The target is a DUF2283 domain-containing protein from the TACK group: MRVRYDKRHDILYIDVAPGKKARETQPLNDDIFVDLDEEGNIVGIEIWNASENIVEALAEPLIEKVKKSLEKSVMAGKGS

The starting binder is an antibody Fv: VH: EVQLVESGGGLVQPGGSLRLSCAASGFIVLLYKVHWVRQAPGKGLEWVGWILSALSDTDYADSVKGRFTISADTSKNTAYLQMNSLRAEDTAVYYCARLRGKLNYWGQGTLVTVSS VL: DIQMTQSPSSLSASVGDRVTITCRASQDVRFRLAWYQQKPGKAPKLLIYSASKLKSGVPSRFSGSGSGTDFTLTISSLQPEDFATYYCQQSFDNSRTFGQGTKVEIK

The predicted pose of the binder on its target:
């Protein structure tokens, strides 16, 4: 697996299967494209607007964790 | 619902400074690019720059580099455009916006007039 | 920077006419092109994104085509509410440059 970032265009390229040839490319959404081989296995991924997509993907689980911890802390404080 | 509201526009003399605000709701400014775009009276749209606060990253159009600075106060969910060394050609309506495919949202704009 | 050149700069047309506006990029922008409509005193409104995808709520008389360097916005049957200025905008690199605009006037 090889990863390359094009900073000028904010594109992340992930070569999942180096040396295998892509047969077709399918969009998963407006920013994410998947290269498939003849058997439908993923061989590559292209992520546009990669900085925002990566920030969102990392931040959402962390924000949810923080919210749950804060709710516990506030409830414990009110129990006094 | 995503909303962007610009403020801080007004009349300023050449060489002066002015700070614009972009108050955002319906998304977290920390996590997403906020763009500034301006439009001089009777003229077209000109991209000014953007900020992505989570990565401490900015970019600017050549016409404003060195004079304008984009920043954010993530605790207030607000982006700012600090404009220094203002010139007559900086007279424009200034918009803040999200410009990501179908995720396209604009504020109402705030007018900056640079004149003696 | 990627330069975007629109043609024509202005046009006059009658209700019901087919209107075509072109946009040329100084370099390959793939399909990363948007079209906006702007009426006087208003913020721009997105019509088309990714060269050809119609934004939800935009009338189907609007369509976009092209990729690479040459793009077209078409209004199949011009309506009175379509008088406005139209802008293309590339989103291929981070700089989000706009074309100079095309003013459409209704006769």
């Amino acid at each position: 697996m090889r990863v390359r970032y094009d900073k000028r265009h904010d594109i992340l390229y992930i070569d999942v299967a180096p040396g295998k040839k892509a047969r077709e490319t399918q969009p998963l959404n407006d920013d994410i494209f998947v290269d498939l081989d003849e058997e439908g296995n993923i061989v590559g991924i292209e992520i546009w607007n990669a900085s925002e997509n990566i920030v969102e993907a990392l931040a959402e689980p962390l924000i949810e964790k923080v919210k749950k911890s804060l709710e516990k802390s506030v409830m414990a404080g009110k129990g006094s | 619902e995503v909303q962007l509201v610009e403020s801080g526009g007004g009349l300023v003399q050449p060489g002066g400074s002015l700070r614009l605000s972009c108050a955002a709701s319906g998304f977290i400014v920390l996590l997403y690019k906020v763009h500034w775009v301006r439009q001089a009276p009777g003229k077209g749209l000109e991209w000014v720059g953007w900020i992505l606060s989570a990565l401490s990253d900015t970019d600017y159009a050549d016409s404003v580099k060195g004079r304008f600075t984009i920043s954010a106060d993530t605790s207030k969910n607000t982006a700012y455009l600090q404009m220094n060394s203002l010139r007559a050609e900086d007279t424009a309506v200034y918009y803040c916006a999200r410009l990501r495919g179908k995720l396209n949202y604009w504020g109402q704009g705030t007018l900056v007039t640079v004149s003696s | 920077d990627i330069q975007m050149t629109q043609s024509p700069s202005s046009l006059s047309a009658s209700v019901g006419d087919r209107v075509t506006i072109t946009c040329r990029a100084s370099q390959d922008v793939r399909f990363r092109l948007a079209w906006y409509q702007q009426k006087p005193g208003k913020a721009p409104k997105l019509l088309i994104y990714s060269a050809s995808k119609l934004k939800s709520g935009v009338p189907s008389r609007f369509s976009g085509s092209g990729s690479g360097t040459d793009f077209t916005l078409t209004i199949s049957s011009l309506q009175p509410e379509d008088f406005a200025t139209y802008y293309c905008q590339q989103s291929f690199d981070n700089s989000r440059t706009f074309g100079q605009g095309t003013k459409v006037e209704i006769k």

Binder residues carry H: or L: for the heavy or light chain, and target residues have no prefix. Numbering is sequential along each chain. All structures and outcomes here are computed, and none has been measured experimentally.

The site combines a helical stretch of the target with neighbouring strands and loops. The heavy chain covers nonpolar V55 and A59 and meets the acidic residues D10, D31, E52 and E56. The light chain gathers around W48 and reaches D30 and the K7–H9 loop.

## Variant 1: three binder loops

H:Y32W/H:R100L/L:N94W is predicted to be severely damaging relative to the start. Originally, H:Y32 hydrogen-bonds to E56, H:R100 forms a salt bridge with D31 and a hydrogen bond with N53, and L:N94 bonds to the backbone of K7 and R8. The variant cannot be placed reliably on the target. Trading polar partners for hydrophobic groups is a plausible cause, though no single change can be blamed.

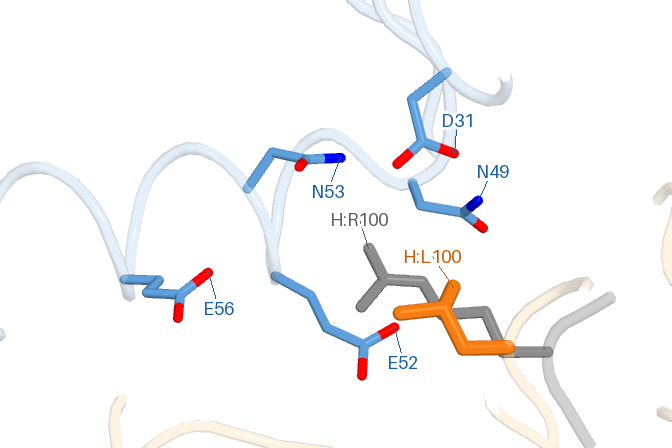
H:R100L is shown near D31, N49, E52, N53 and E56, with the old side chain gray, the new one orange and target residues blue. Throughout, dashed lines are the polar contacts of just the one model drawn; only those that persist from model to model count as bonds in the text.

## Variant 2: threonine in CDR-L3

L:D93T is predicted to be harmless but brings no gain. Aspartate and threonine both only graze R8 and H9, so there seems to be little interaction to lose. The start remains the working design.

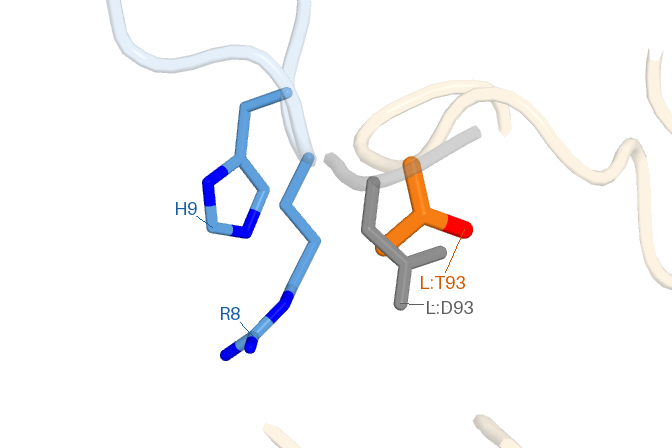
L:D93T is shown beside R8 and H9.

## Variant 3: arginine in CDR-H1

H:Y32R comes out level in the prediction and is not kept. Arginine rests against E56 as tyrosine does, and replaces the hydrogen bond with salt bridges to E56 and E60. Charge pairs need not improve on a hydrogen bond, perhaps because shedding water and ordering a flexible side chain offset the attraction.

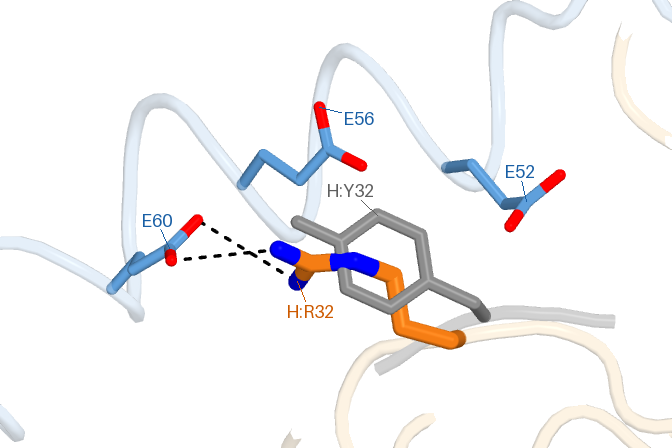
H:Y32R is shown with E52, E56 and E60.

## Variant 4: asparagine in CDR-H3

H:G101N is expected to help. Glycine makes no lasting target contact, whereas asparagine lies against D30 and hydrogen-bonds to D31. A small, neutral amide appears well suited to this acidic loop. The change enters the working design.

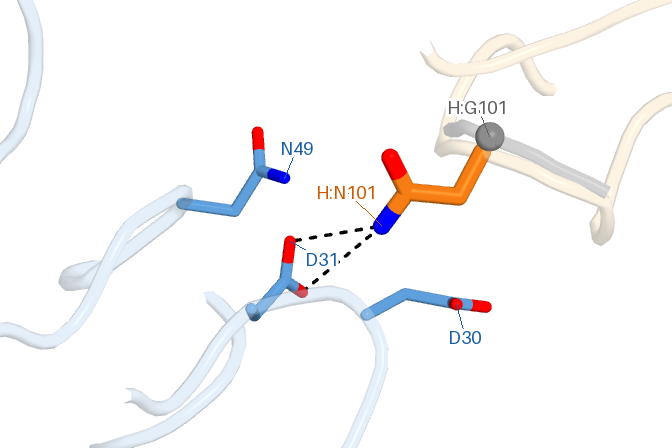
H:G101N is shown with D30, D31 and N49.

## Variant 5: three arginines

H:R100K/L:R30L/L:R32K comes out far behind in the prediction. In the working design as now modelled, H:R100 forms salt bridges with D31 and E56, L:R30 with E46, and L:R32 with D31. Both light-chain arginines also lean on W48. No dependable bound arrangement emerges for the variant, which is dropped. Disturbing these contacts together may be too costly, but their separate roles are unresolved.

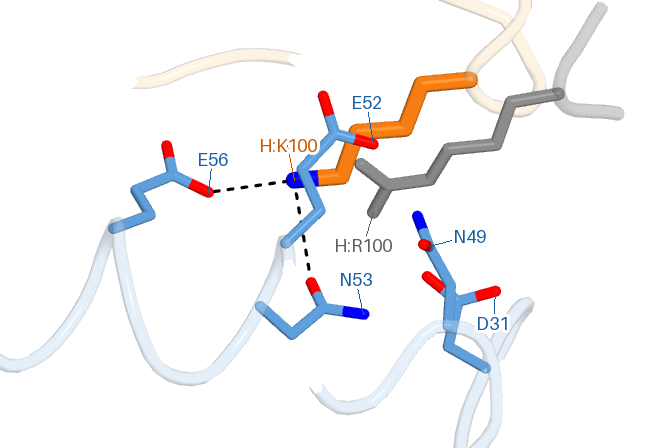
H:R100K is shown among D31, N49, E52, N53 and E56.

## Variant 6: charges and a proline

H:Y32R/H:L55D/L:R32P is expected to hurt and is set aside. H:R32 again pairs with E56 and E60, an exchange that is neutral alone. In CDR-H2, H:L55 covers S51 and V55, but aspartate only brushes S51. L:P32 keeps contact with W48 while giving up the bridge to D31.

Lost nonpolar cover, a lost charge pair or proline's backbone restriction could each contribute. New contacts elsewhere, including bridges from H:R98 to E52 and H:K102 to D30, do not make up the difference.

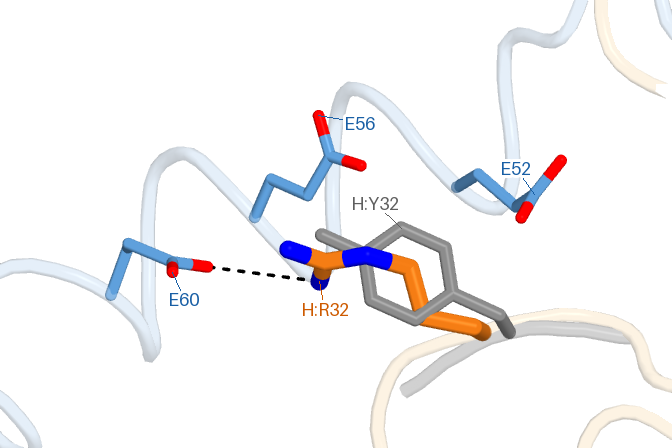
H:Y32R is shown near E52, E56 and E60.

## Variant 7: changes on both chains

H:Y32H/H:L103D/L:R30K/L:F92Y is predicted to be tolerated, leaving the working design unchanged. Histidine keeps the hydrogen bond to E56 but lacks the one that tyrosine now makes to E60. L:K30 stays on W48 without bridging to E46, and L:Y92 meets H9 and W48 just as phenylalanine does. Neither residue at H:103 has a steady target contact. Bridges gained from H:R100 to E52 and H:K102 to D30 may balance the losses.

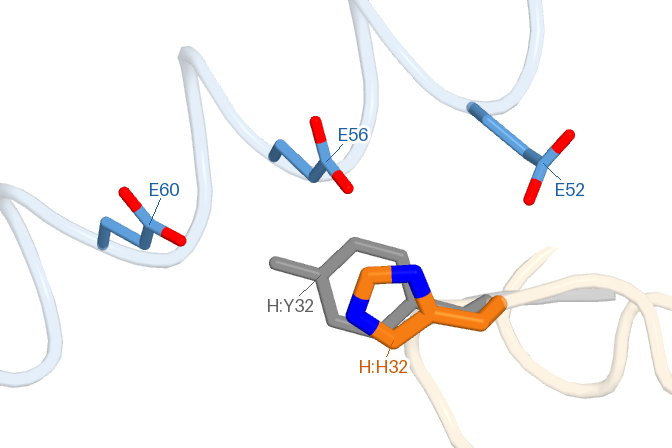
H:Y32H is shown with E52, E56 and E60.

## Variant 8: two rings and an isoleucine

H:Y32H/L:R30I/L:F92Y is expected neither to help nor to hurt, and is not adopted. The histidine and tyrosine behave as in variant 7, and H:R100 again gains a bridge to E52. Isoleucine at L:30 preserves contact with W48 but cannot pair with E46, suggesting that this charge pair is dispensable here.

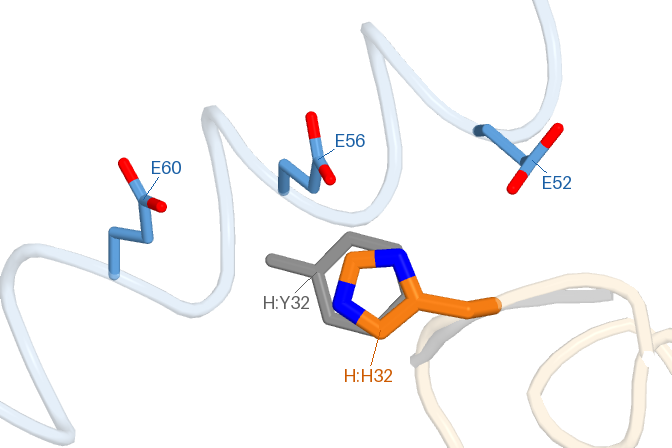
H:Y32H is shown beside E52, E56 and E60.

## Variant 9: loops and framework

H:L31I/L:R30N/L:Y49P is predicted to be harmful and is discarded. Isoleucine retains leucine's contacts with V55 and A59, while L:N30 keeps W48 and loses E46. The framework residue L:Y49 lightly touches D30, a contact that proline does not maintain. These modest losses do not clearly explain the result; proline may disturb the framework supporting the loops.

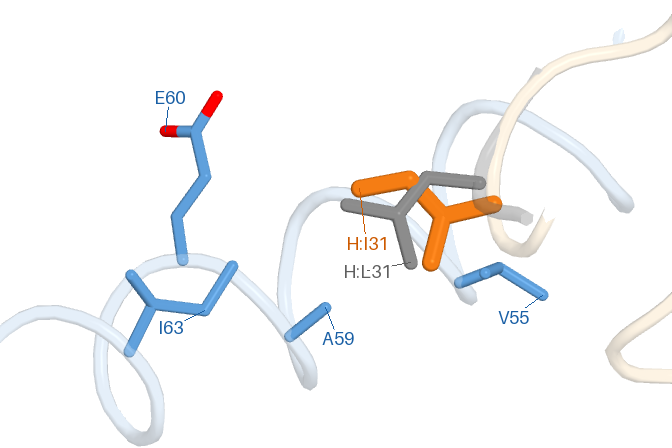
H:L31I is shown with V55, A59, E60 and I63.

## Variant 10: tyrosine in CDR-H1

H:K33Y alone is predicted to be highly damaging. Both residues lie against E52 and hydrogen-bond to it through their backbone, but lysine's salt bridge with D10 becomes a neutral hydrogen bond. Added contacts from H:Y32 and H:R100 to E52 do not compensate. D10 probably favors a positive partner, although the ring's bulk may also matter. Lysine stays.

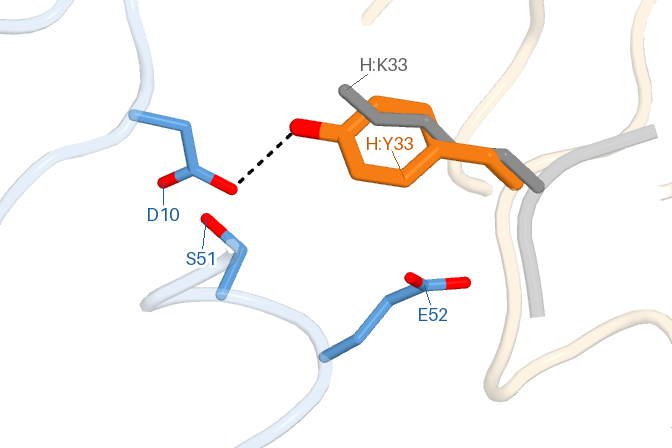
H:K33Y is shown with D10, S51 and E52.

## Variant 11: tyrosine in CDR-H3

With H:N101Y, the design falls far behind in the prediction. Tyrosine keeps asparagine's contact with D30 and hydrogen bond to D31, and also presses against D31 and bonds to N49. The contacts therefore do not explain the loss. One possibility is that a large ring shields the acidic loop from water at too high a cost. Asparagine is retained.

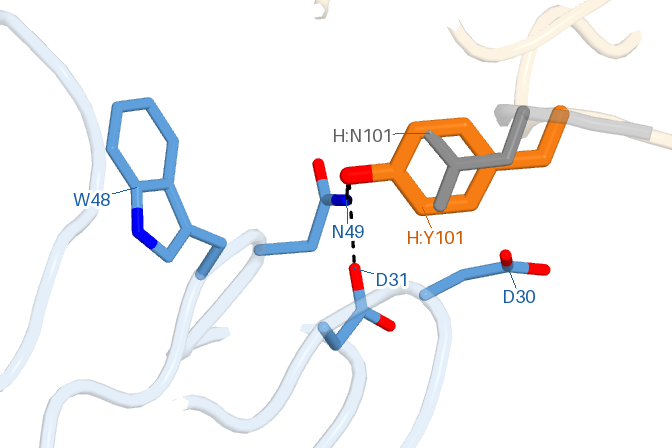
H:N101Y is shown with D30, D31, W48 and N49.

## Variant 12: three basic positions

H:K102D/L:R30F/L:R32H is expected to hurt and is not carried forward. H:K102 only skims D30, but aspartate puts a like charge close to it. L:F30 loses the contacts with both E46 and W48, while L:H32 keeps W48 without the bridge to D31. Making the binder more negative against an acidic surface plausibly contributes, as may the reduced cover of W48.

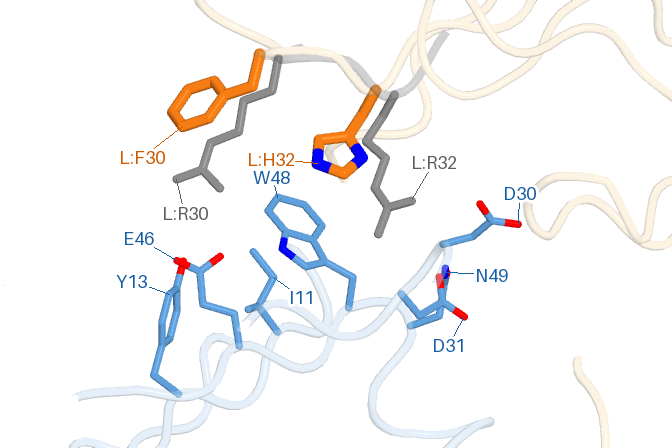
L:R30F and L:R32H are shown with target residues including D30, D31, E46 and W48.

## Variant 13: histidine in CDR-H1

On its own, H:Y32H is predicted to be tolerated, with no advantage. Histidine still touches and hydrogen-bonds to E56, while the bond to E60 disappears. Together with variant 3, this suggests that engaging E60 adds little. The working design keeps tyrosine.

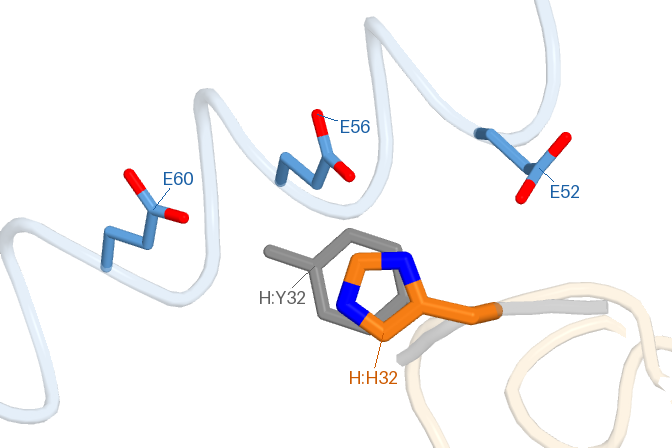
H:Y32H is shown near E52, E56 and E60.

## Variant 14: a stretch of CDR-L3

L:F92N/L:D93E/L:N94Q comes out ahead in the prediction and becomes the working design. L:N92 gives up phenylalanine's packing against H9 and W48, only grazing R8 and H9. Its two neighbours, whose contacts are marginal beforehand, each grow by one methylene group. L:E93 now lies along R8 and forms a salt bridge with it. L:Q94 hydrogen-bonds to the K7 backbone, makes a backbone-to-backbone bond with R8 and touches D10.

Longer reach toward this loop may explain the gain, but no change is isolated and other contacts shift too. L:Q27 bonds to R8, L:R30 bonds to Y13 and H:K102 pairs with D30, while L:R32 loses its bridge to D31.

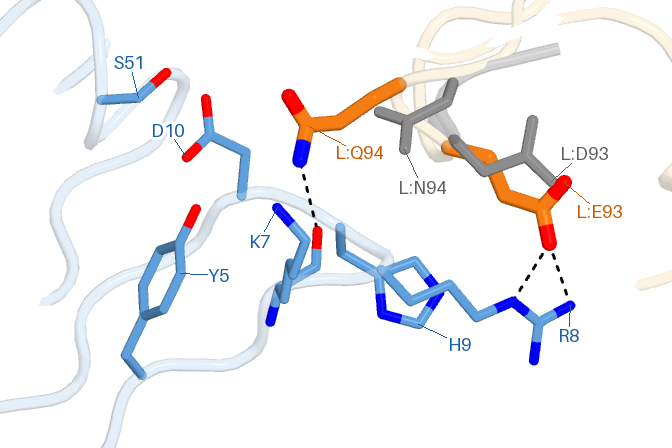
L:D93E and L:N94Q are shown with target residues including K7, R8, H9 and D10.

## Variant 15: four binder loops

H:L31M/H:S53A/H:R100K/L:S95L is predicted to be advantageous, and all four changes are kept. Methionine preserves leucine's contacts with V55 and A59 and extends to E56 and I63. H:K100 retains contact with N49 and the hydrogen bond to N53, but lacks arginine's bridges to D31 and E56 and its contact with E52. H:53 and L:95 have no steady target contact before or after.

Elsewhere, the H:K102–D30 and L:R30–E46 bridges disappear, as does the contact of H:N101 with D30. Broader coverage of the helix by methionine may outweigh these losses, though the credit cannot be assigned. H:R100K also occurs in variant 5, so that poor result does not rule lysine out in every setting.

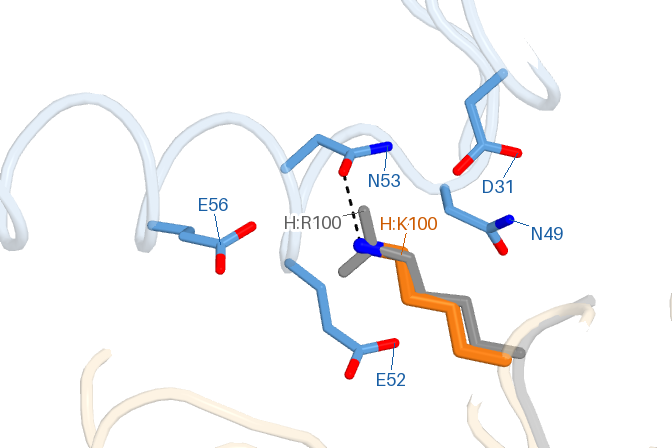
H:R100K is shown with D31, N49, E52, N53 and E56.

## The resulting design

The best design overall combines the changes of variants 4, 14 and 15: VH: EVQLVESGGGLVQPGGSLRLSCAASGFIVLMYKVHWVRQAPGKGLEWVGWILAALSDTDYADSVKGRFTISADTSKNTAYLQMNSLRAEDTAVYYCARLKNKLNYWGQGTLVTVSS VL: DIQMTQSPSSLSASVGDRVTITCRASQDVRFRLAWYQQKPGKAPKLLIYSASKLKSGVPSRFSGSGSGTDFTLTISSLQPEDFATYYCQQSNEQLRTFGQGTKVEIK

It comes out far ahead of the start in the prediction, and its interface is modelled with moderate confidence.

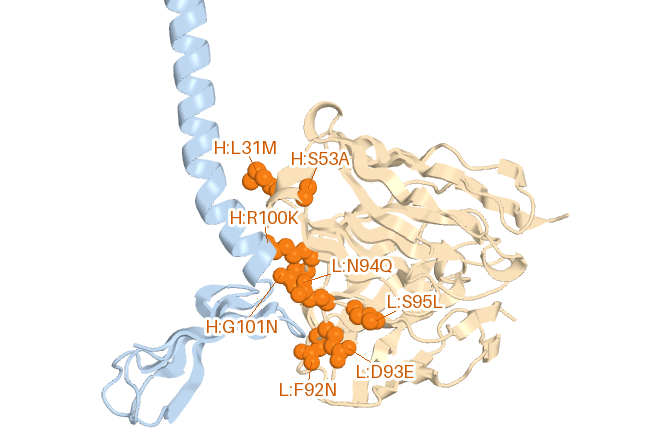
The final complex is shown with the target pale blue, the binder pale orange and side chains that differ from the start as orange spheres.

## What the target wants from a binder

The clearest preferences come from single changes: the predictions favor lysine at H:33, facing D10, and a compact amide at H:101, bonding to D31. At H:32, tyrosine, histidine and arginine serve about equally as partners for E56.

Combined changes give less certain guidance. They favor nonpolar side chains over the helix, with methionine at H:31 and leucine at H:55, and longer polar ones facing K7–D10, with glutamate at L:93 and glutamine at L:94. The favored designs also keep a basic residue at H:100 bonding to N53, and arginines at L:30 and L:32 against W48.

The predictions argue against tyrosine at H:33 or H:101 and against replacing several interface arginines at once. More tentatively, they disfavor aspartate near V55 or D30 and proline at L:32 or L:49. Overall, they favor matching each side chain's size and charge to its patch of the target over simply adding contacts.